Student: The target is an acyltransferase from Cyanophyceae. Where does the binder sit on it?

Tutor: The binder, a nanobody, lies across a strand near the target's N-terminus and a helix near its C-terminus. All structures and binding outcomes here are computed predictions, not measurements.

Student: The target sequence is: METKEKIEFAGLPLAVYREIAAHLRQVEGVEVSLIPQTSQEFDYNQSQVGGLWIEYTSSSNLQSRQRVRQILTYYQSQLKDKV

The nanobody, our first working design, is: EVQLLESGGGEVQPGGSLRLSCAASGFTFSRYYMSWYRQAPGKQREWVSTISDSGSTNYAESVKGRFTISRDNAKNTLYLQMSSLRAEDTAVYYCAAGGLFKIYTPSGVSLLWSYWGQGTLVTVKP

A model of the two together, with the target as the first chain:
């Protein structure tokens, strides 16, 4: 059974999204795609903000989902605790 | 180590008031969005209120005008002033900290809450 999630933060630089994506891709059963920030035609009404698609494949398990949340929490803490 | 510790729950009559507190430690409190959620027996956890790092507030429609969220960054404490309480407000109330990433799933959109408290029970007697 596959599950997809979109992760979004307004104003986050592309380089930061790439770094987060690289860490998430190390998790078993997790596939990550970057969402283009410049394509208005992909979003019928809104969302010009970049993001990540996270997909949990059949090789993922509860630990995979927990690890994804740990990685995201880590980055949230780093970004919130700067300055 | 991050801690969020709720207090102030208890039993109250309909129409009564309670003030919940959430003491925070282990992170830079002033930089985080803070929120209250609640979970009634047999129901899913539902959002109650959020206060941003700048002090902007939002409320669920069911509590607007009755509940007030506030924060004291000097004391690292989040508050929820509840008034005009009703039986349907009976729930375990949780505080949460986070609010940077939005998470979209088939069931809806939410903020990523990195840290959660253990909850404090509010019972409004019929």
């Amino acid at each position: 059974m596959e599950t997809k999630e979109k992760i979004e933060f307004a104003g986050l630089p592309l380089a930061v999204y790439r770094e987060i994506a690289a860490h998430l891709r190390q998790v078993e059963g997790v596939e990550v795609s970057l969402i283009p920030q410049t394509s208005q035609e992909f979003d019928y009404n809104q969302s010009q903000v970049g993001g990540l698609w996270i997909e949990y494949t059949s090789s993922s398990n509860l630990q995979s989902r927990q690890r994804v949340r740990q990685i995201l929490t880590y980055y949230q803490s780093q970004l919130k605790d700067k300055v | 180590e991050v801690q969020l510790l709720e207090s102030g729950g208890g039993e109250v009559q309909p129409g009564g008031s309670l003030r919940l507190s959430c003491a925070a430690s282990g992170f830079t409190f002033s930089r985080y969005y803070m929120s209250w959620y609640r979970q009634a027996p047999g129901k899913q956890r539902e959002w109650v209120s959020t206060i941003s790092d700048s002090g902007s507030t939002n409320y669920a429609e069911s509590v607007k005008g009755r509940f007030t969220i506030s924060r004291d960054n000097a004391k690292n404490t989040l508050y929820l002033q509840m008034s005009s309480l009703r039986a349907e407000d009976t729930a375990v109330y949780y505080c949460a900290a986070g609010g940077l990433f939005k998470i979209y799933t088939p069931s809806g959109v939410s903020l990523l809450w990195s840290y959660w408290g253990q909850g404090t029970l509010v019972t409004v007697k019929p």

Numbering runs sequentially along each chain, without an antibody scheme. What does the binder mutation G99V do?

Tutor: G99, in CDR3, only grazes the target's Q76. Valine is predicted to destabilize the complex greatly. No reliable binding arrangement emerges, perhaps because there is no room for a side chain.

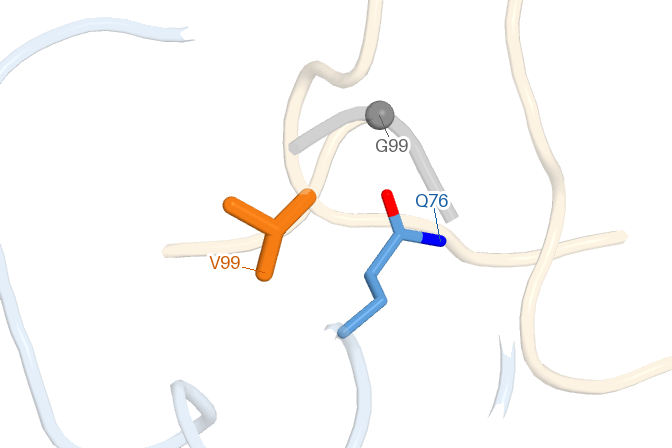
G99V beside target Q76, with the old side chain gray, the new one orange and target residues blue. The close-ups each come from a single predicted structure, whose polar contacts are dashed; the discussion ignores those that don't recur across predictions.

Student: What about R31K, in CDR1?

Tutor: R31 hydrogen-bonds to target K80 through both backbone and side chain. Predicted stability hardly changes, so arginine stays. Lysine keeps the backbone bond, suggesting that the side-chain bond matters little.

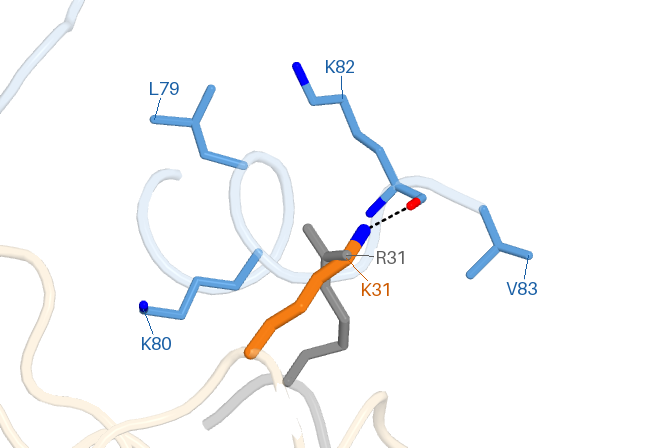
R31K with target L79, K80, K82 and V83.

Student: And F101E, in CDR3?

Tutor: F101 nestles against target I7, F9, Y75 and Q76, its backbone bonding to Q76. The prediction is a strongly destabilized complex, with no dependable structure. A charged carboxylate probably cannot replace a ring in this largely hydrophobic pocket.

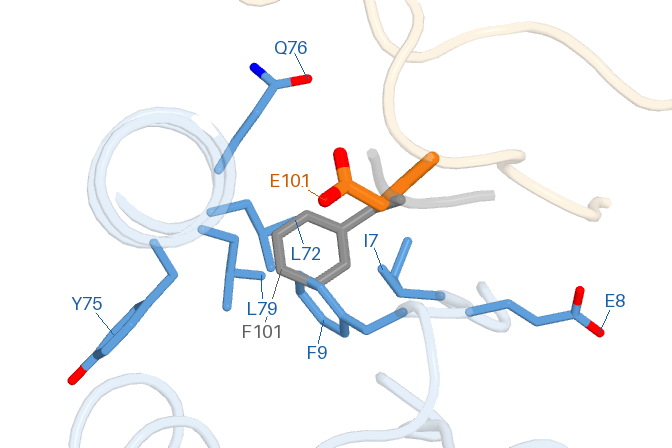
F101E among target I7, F9, Y75 and Q76.

Student: How does Y33D fare?

Tutor: Y33, in CDR1, just brushes target K80. Aspartate is predicted to stabilize the complex and joins the working design. It makes no lasting contact itself, but binder T28 and Y32 now engage target D81, and binder I103 reaches target E5. The smaller residue may let CDR1 settle closer.

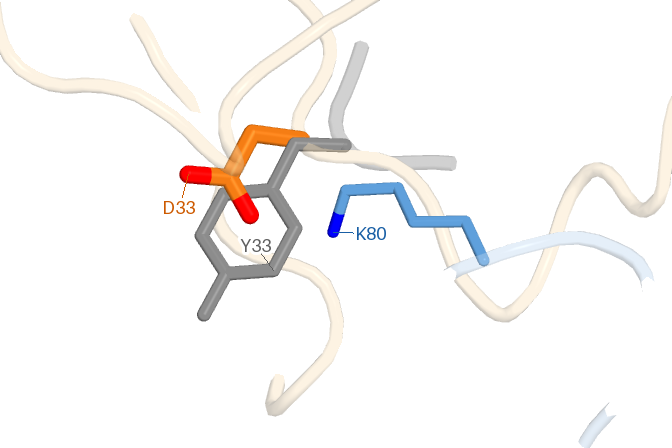
Y33D near target K80.

Student: What happens with I103Q?

Tutor: I103, in CDR3, rests on E5 and I7 of the target strand. Glutamine is predicted to destabilize the complex severely, leaving no trustworthy arrangement. Its polar amide is probably a poor partner for I7.

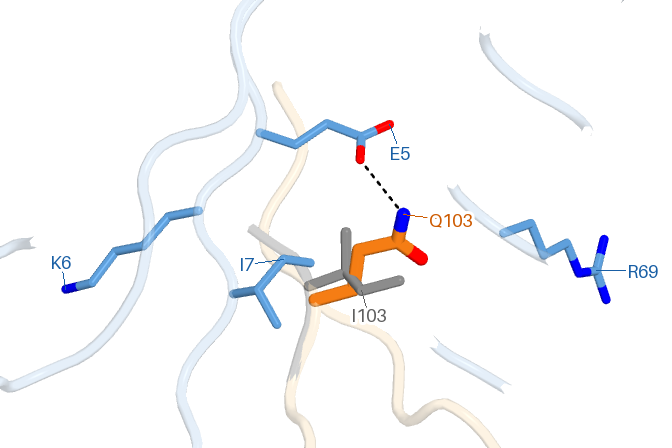
I103Q with target E5, K6, I7 and R69.

Student: And S114A, later in CDR3?

Tutor: S114 touches target T73 and hydrogen-bonds to Q76. A large destabilization is predicted, and the binder's placement becomes uncertain. Alanine lacks only the hydroxyl, so hydrogen bonding to the helix seems important here.

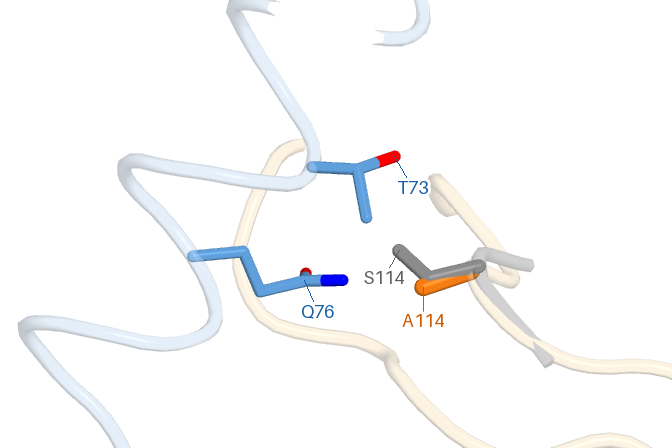
S114A beside target T73 and Q76.

Student: What does T105N do?

Tutor: T105, in CDR3, leans on target E2. This mutation is predicted to destabilize the complex. Asparagine still touches E2, but binder T28 loses its bonds to target D81, and binder R31 its packing against target K80. The local contacts do not explain those distant losses.

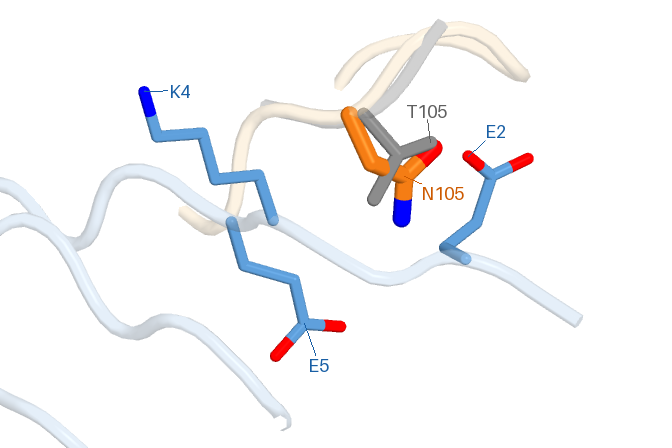
T105N with target E2, K4 and E5.

Student: How about P106S and S114N together?

Tutor: In CDR3, P106 lies against target E2, while S114 meets target T73 and Q76. The pair is predicted to stabilize the complex greatly, and both are carried forward. S106 hydrogen-bonds to E2, N114 bonds to Q76 and the backbone of T73, and binder L112 gains contact with T73. The added polar bonds may help, though this trial cannot separate the mutations.

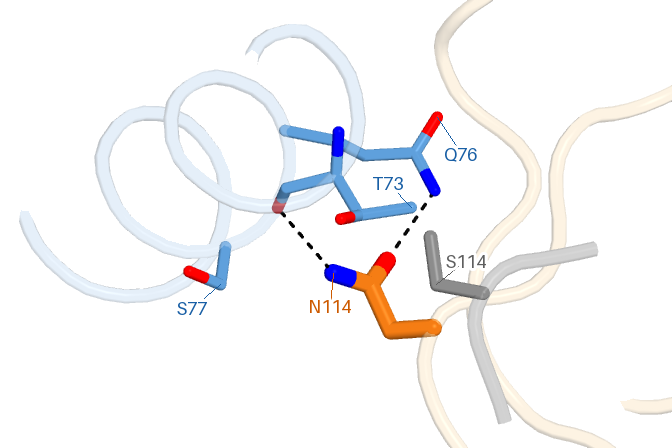
S114N with target T73, Q76 and S77.

Student: What comes of G99A?

Tutor: G99 now lightly touches target Q76 and K80. Even alanine is predicted to destabilize the complex sharply. It still skims Q76, but binder R31 loses contacts with K80, and binder L112 with target T73. As with valine, a side chain may crowd the loop or disfavor its backbone shape.

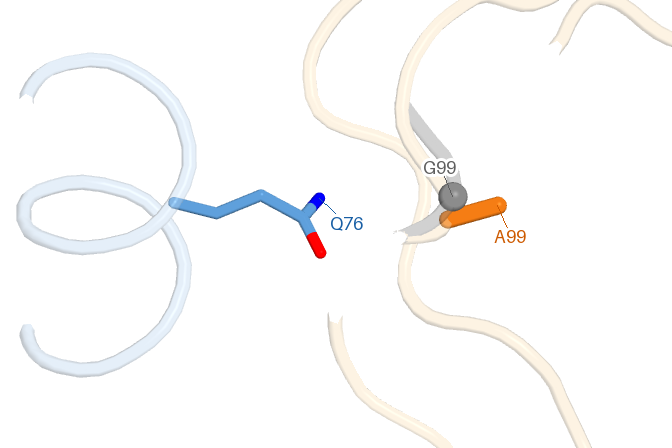
G99A beside target Q76.

Student: And S106P, restoring the proline?

Tutor: S106 hydrogen-bonds to target E2 through backbone and side chain. The complex is predicted to be about equally stable, so serine stays. Proline rests against E2, and binder S107 takes up a bond to it. This points to S114N as the main source of the pair's gain.

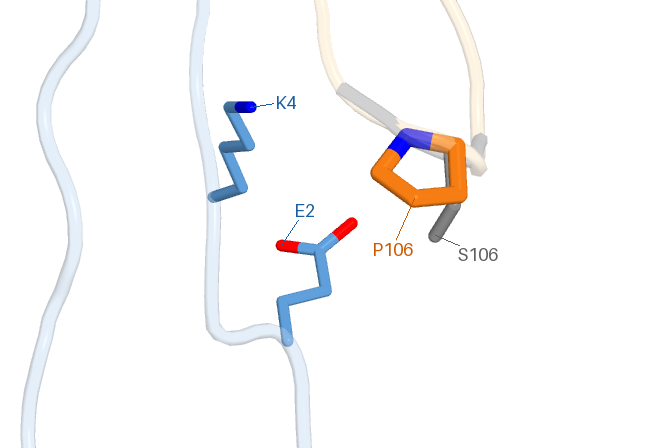
S106P near target E2 and K4.

Student: What about L100W with I103T?

Tutor: In CDR3, L100 contacts target Q76 and L79, with a backbone bond to Q76, and I103 contacts target I7. Together the mutations are predicted to destabilize the complex greatly, and no credible structure results. Tryptophan may be too bulky or threonine too polar, but neither can be singled out.

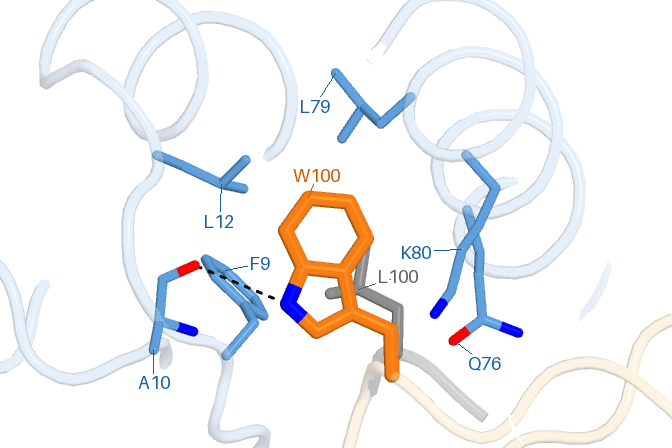
L100W among target F9, Q76, L79 and K80.

Student: How does F27R turn out?

Tutor: F27, in CDR1, has only glancing contact with target D81. Arginine brings a large predicted destabilization. It finds no steady partner, and binder T28 and Y32 lose contacts with D81. The phenylalanine probably supports the loop's shape from within.

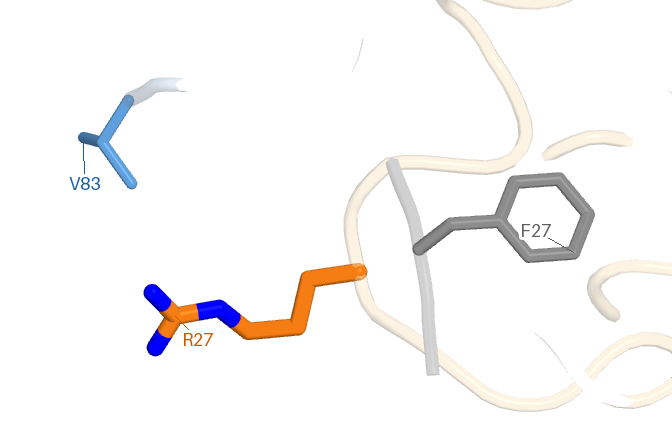
F27R near target V83, with the old binder overlaid on the new arrangement.

Student: And L100G?

Tutor: L100 still sits against target Q76 and L79. Glycine is predicted to stabilize the complex and enters the working design. It makes only faint contacts, but the backbone of binder G99 now bonds to target Q76 and K80, while binder F101 trades target L72 for I20. Less bulk and more flexibility may let the loop seat deeper.

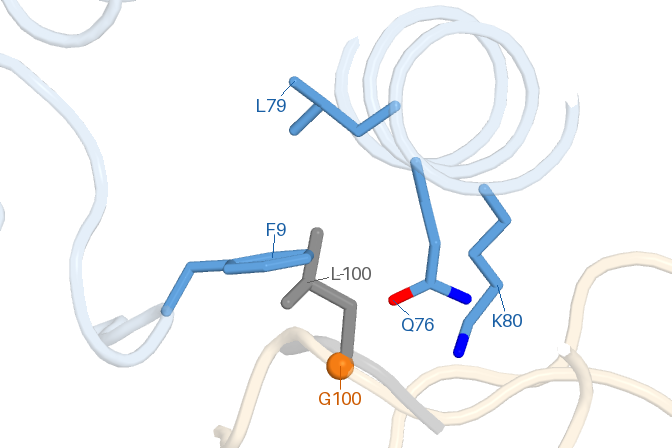
L100G with target F9, Q76, L79 and K80.

Student: What does T105N do in this working design?

Tutor: T105 again touches target E2. This time predicted stability is essentially unchanged, and threonine stays. Asparagine keeps that contact and adds a hydrogen bond to target E5, which may offset the cost seen earlier.

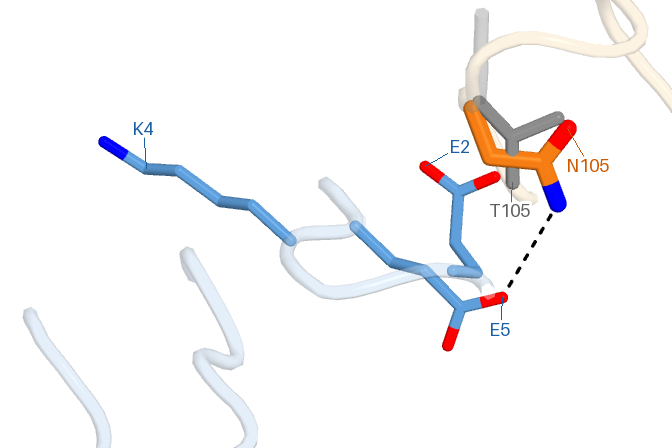
T105N beside target E2, K4 and E5.

Student: What about L112T?

Tutor: L112, in CDR3, covers L72, T73 and Q76 of the target helix, its backbone bonding to Q76. Threonine is predicted to destabilize the complex heavily, with no reliable fit. It is probably too short and polar to cover that patch.

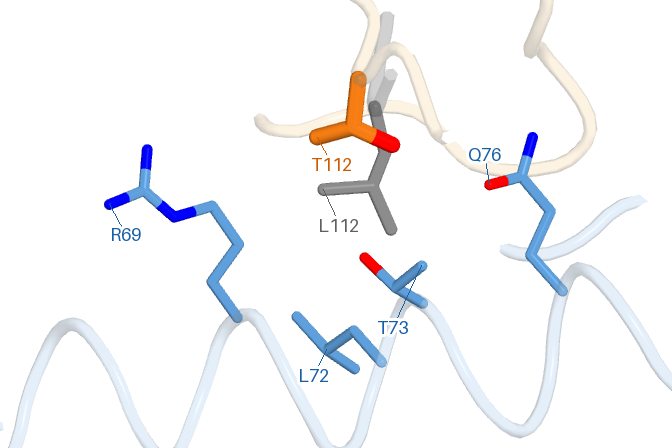
L112T with target R69, L72, T73 and Q76.

Student: And F27K?

Tutor: F27 remains at the fringe of target D81. With lysine, the complex is predicted to be destabilized. Like arginine, it holds no target residue and costs binder T28 and Y32 contacts with D81, again suggesting a structural role for the ring.

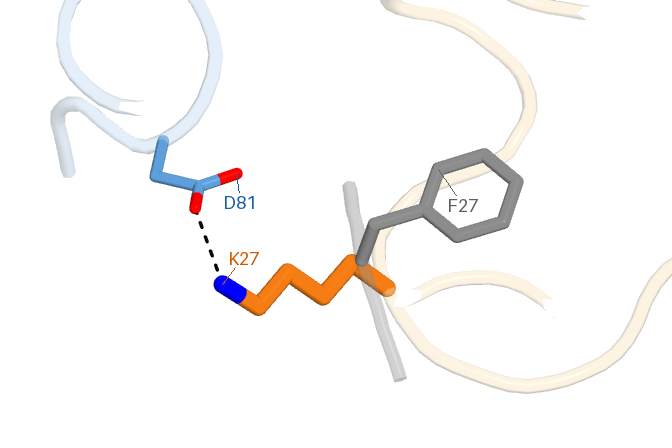
F27K near target D81.

Student: How does G98H fare?

Tutor: G98, in CDR3, scarcely reaches target Q76 and K80. Histidine is predicted to destabilize the complex greatly. There is no dependable structure to inspect, but a ring may not fit where the loop approaches the helix.

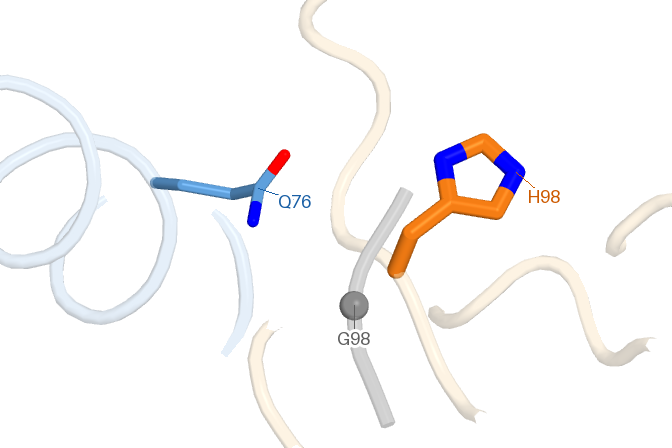
G98H beside target Q76.

Student: What happens with K102D?

Tutor: K102, in CDR3, pairs backbone to backbone with target E8. Strong destabilization is predicted. The pairing survives, but binder Y104 loses its hydrogen bond to E8. Aspartate probably repels the glutamate that lysine complemented.

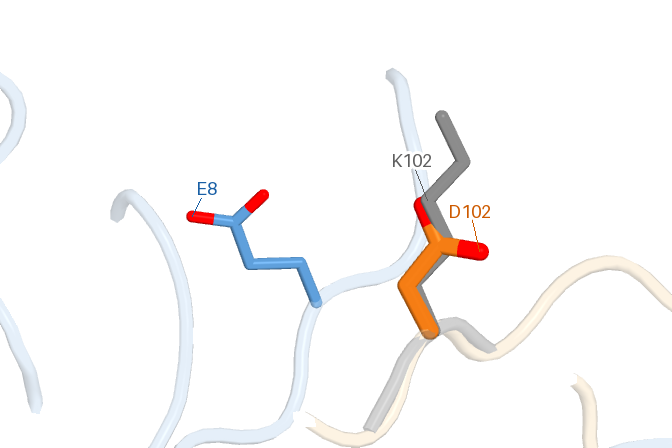
K102D beside target E8.

Student: Which design ranks best overall?

Tutor: The one carrying Y33D, L100G, P106S and S114N, predicted to form a far more stable complex than the starting nanobody. Its sequence is: EVQLLESGGGEVQPGGSLRLSCAASGFTFSRYDMSWYRQAPGKQREWVSTISDSGSTNYAESVKGRFTISRDNAKNTLYLQMSSLRAEDTAVYYCAAGGGFKIYTSSGVSLLWNYWGQGTLVTVKP

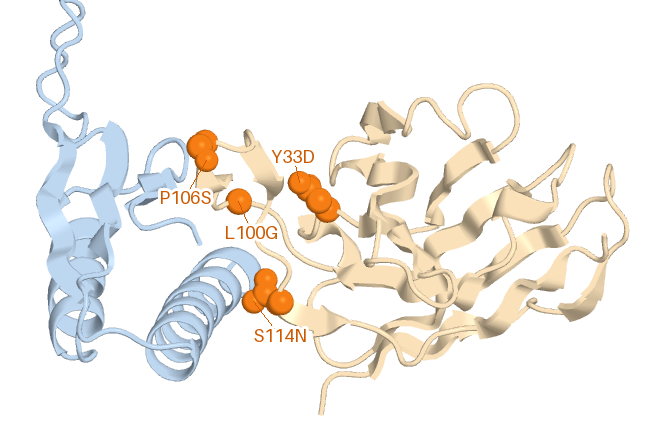
The whole final complex, with the target pale blue, the binder pale orange and side chains that differ from the start as orange spheres.

Student: So what does this target want from a binder?

Tutor: The predictions favor a CDR3 that grips both strand and helix. Along the strand, the backbones of binder K102 and Y104 pair with target E8 and K6. Hydrophobic side chains supply the packing: aromatic F101 among target I7, F9, L12 and I20, binder I103 against target I7, and binder L112 on the helix. Binder position 114 favors a side chain that hydrogen-bonds to target Q76, with asparagine ahead of serine. Glycine is preferred at binder positions 98, 99 and 100.

In CDR1, the predictions favor keeping F27 and placing aspartate at 33, apparently helping T28 and Y32 meet target D81. Binder position 31 accepts arginine or lysine, and 106 serine or proline, while asparagine at 105 offers no gain. The predictions argue against added bulk at 98 or 99, polar replacements at 101, 103 or 112, alanine at 114, a positive charge at 27, and a negative charge at 102 beside target E8.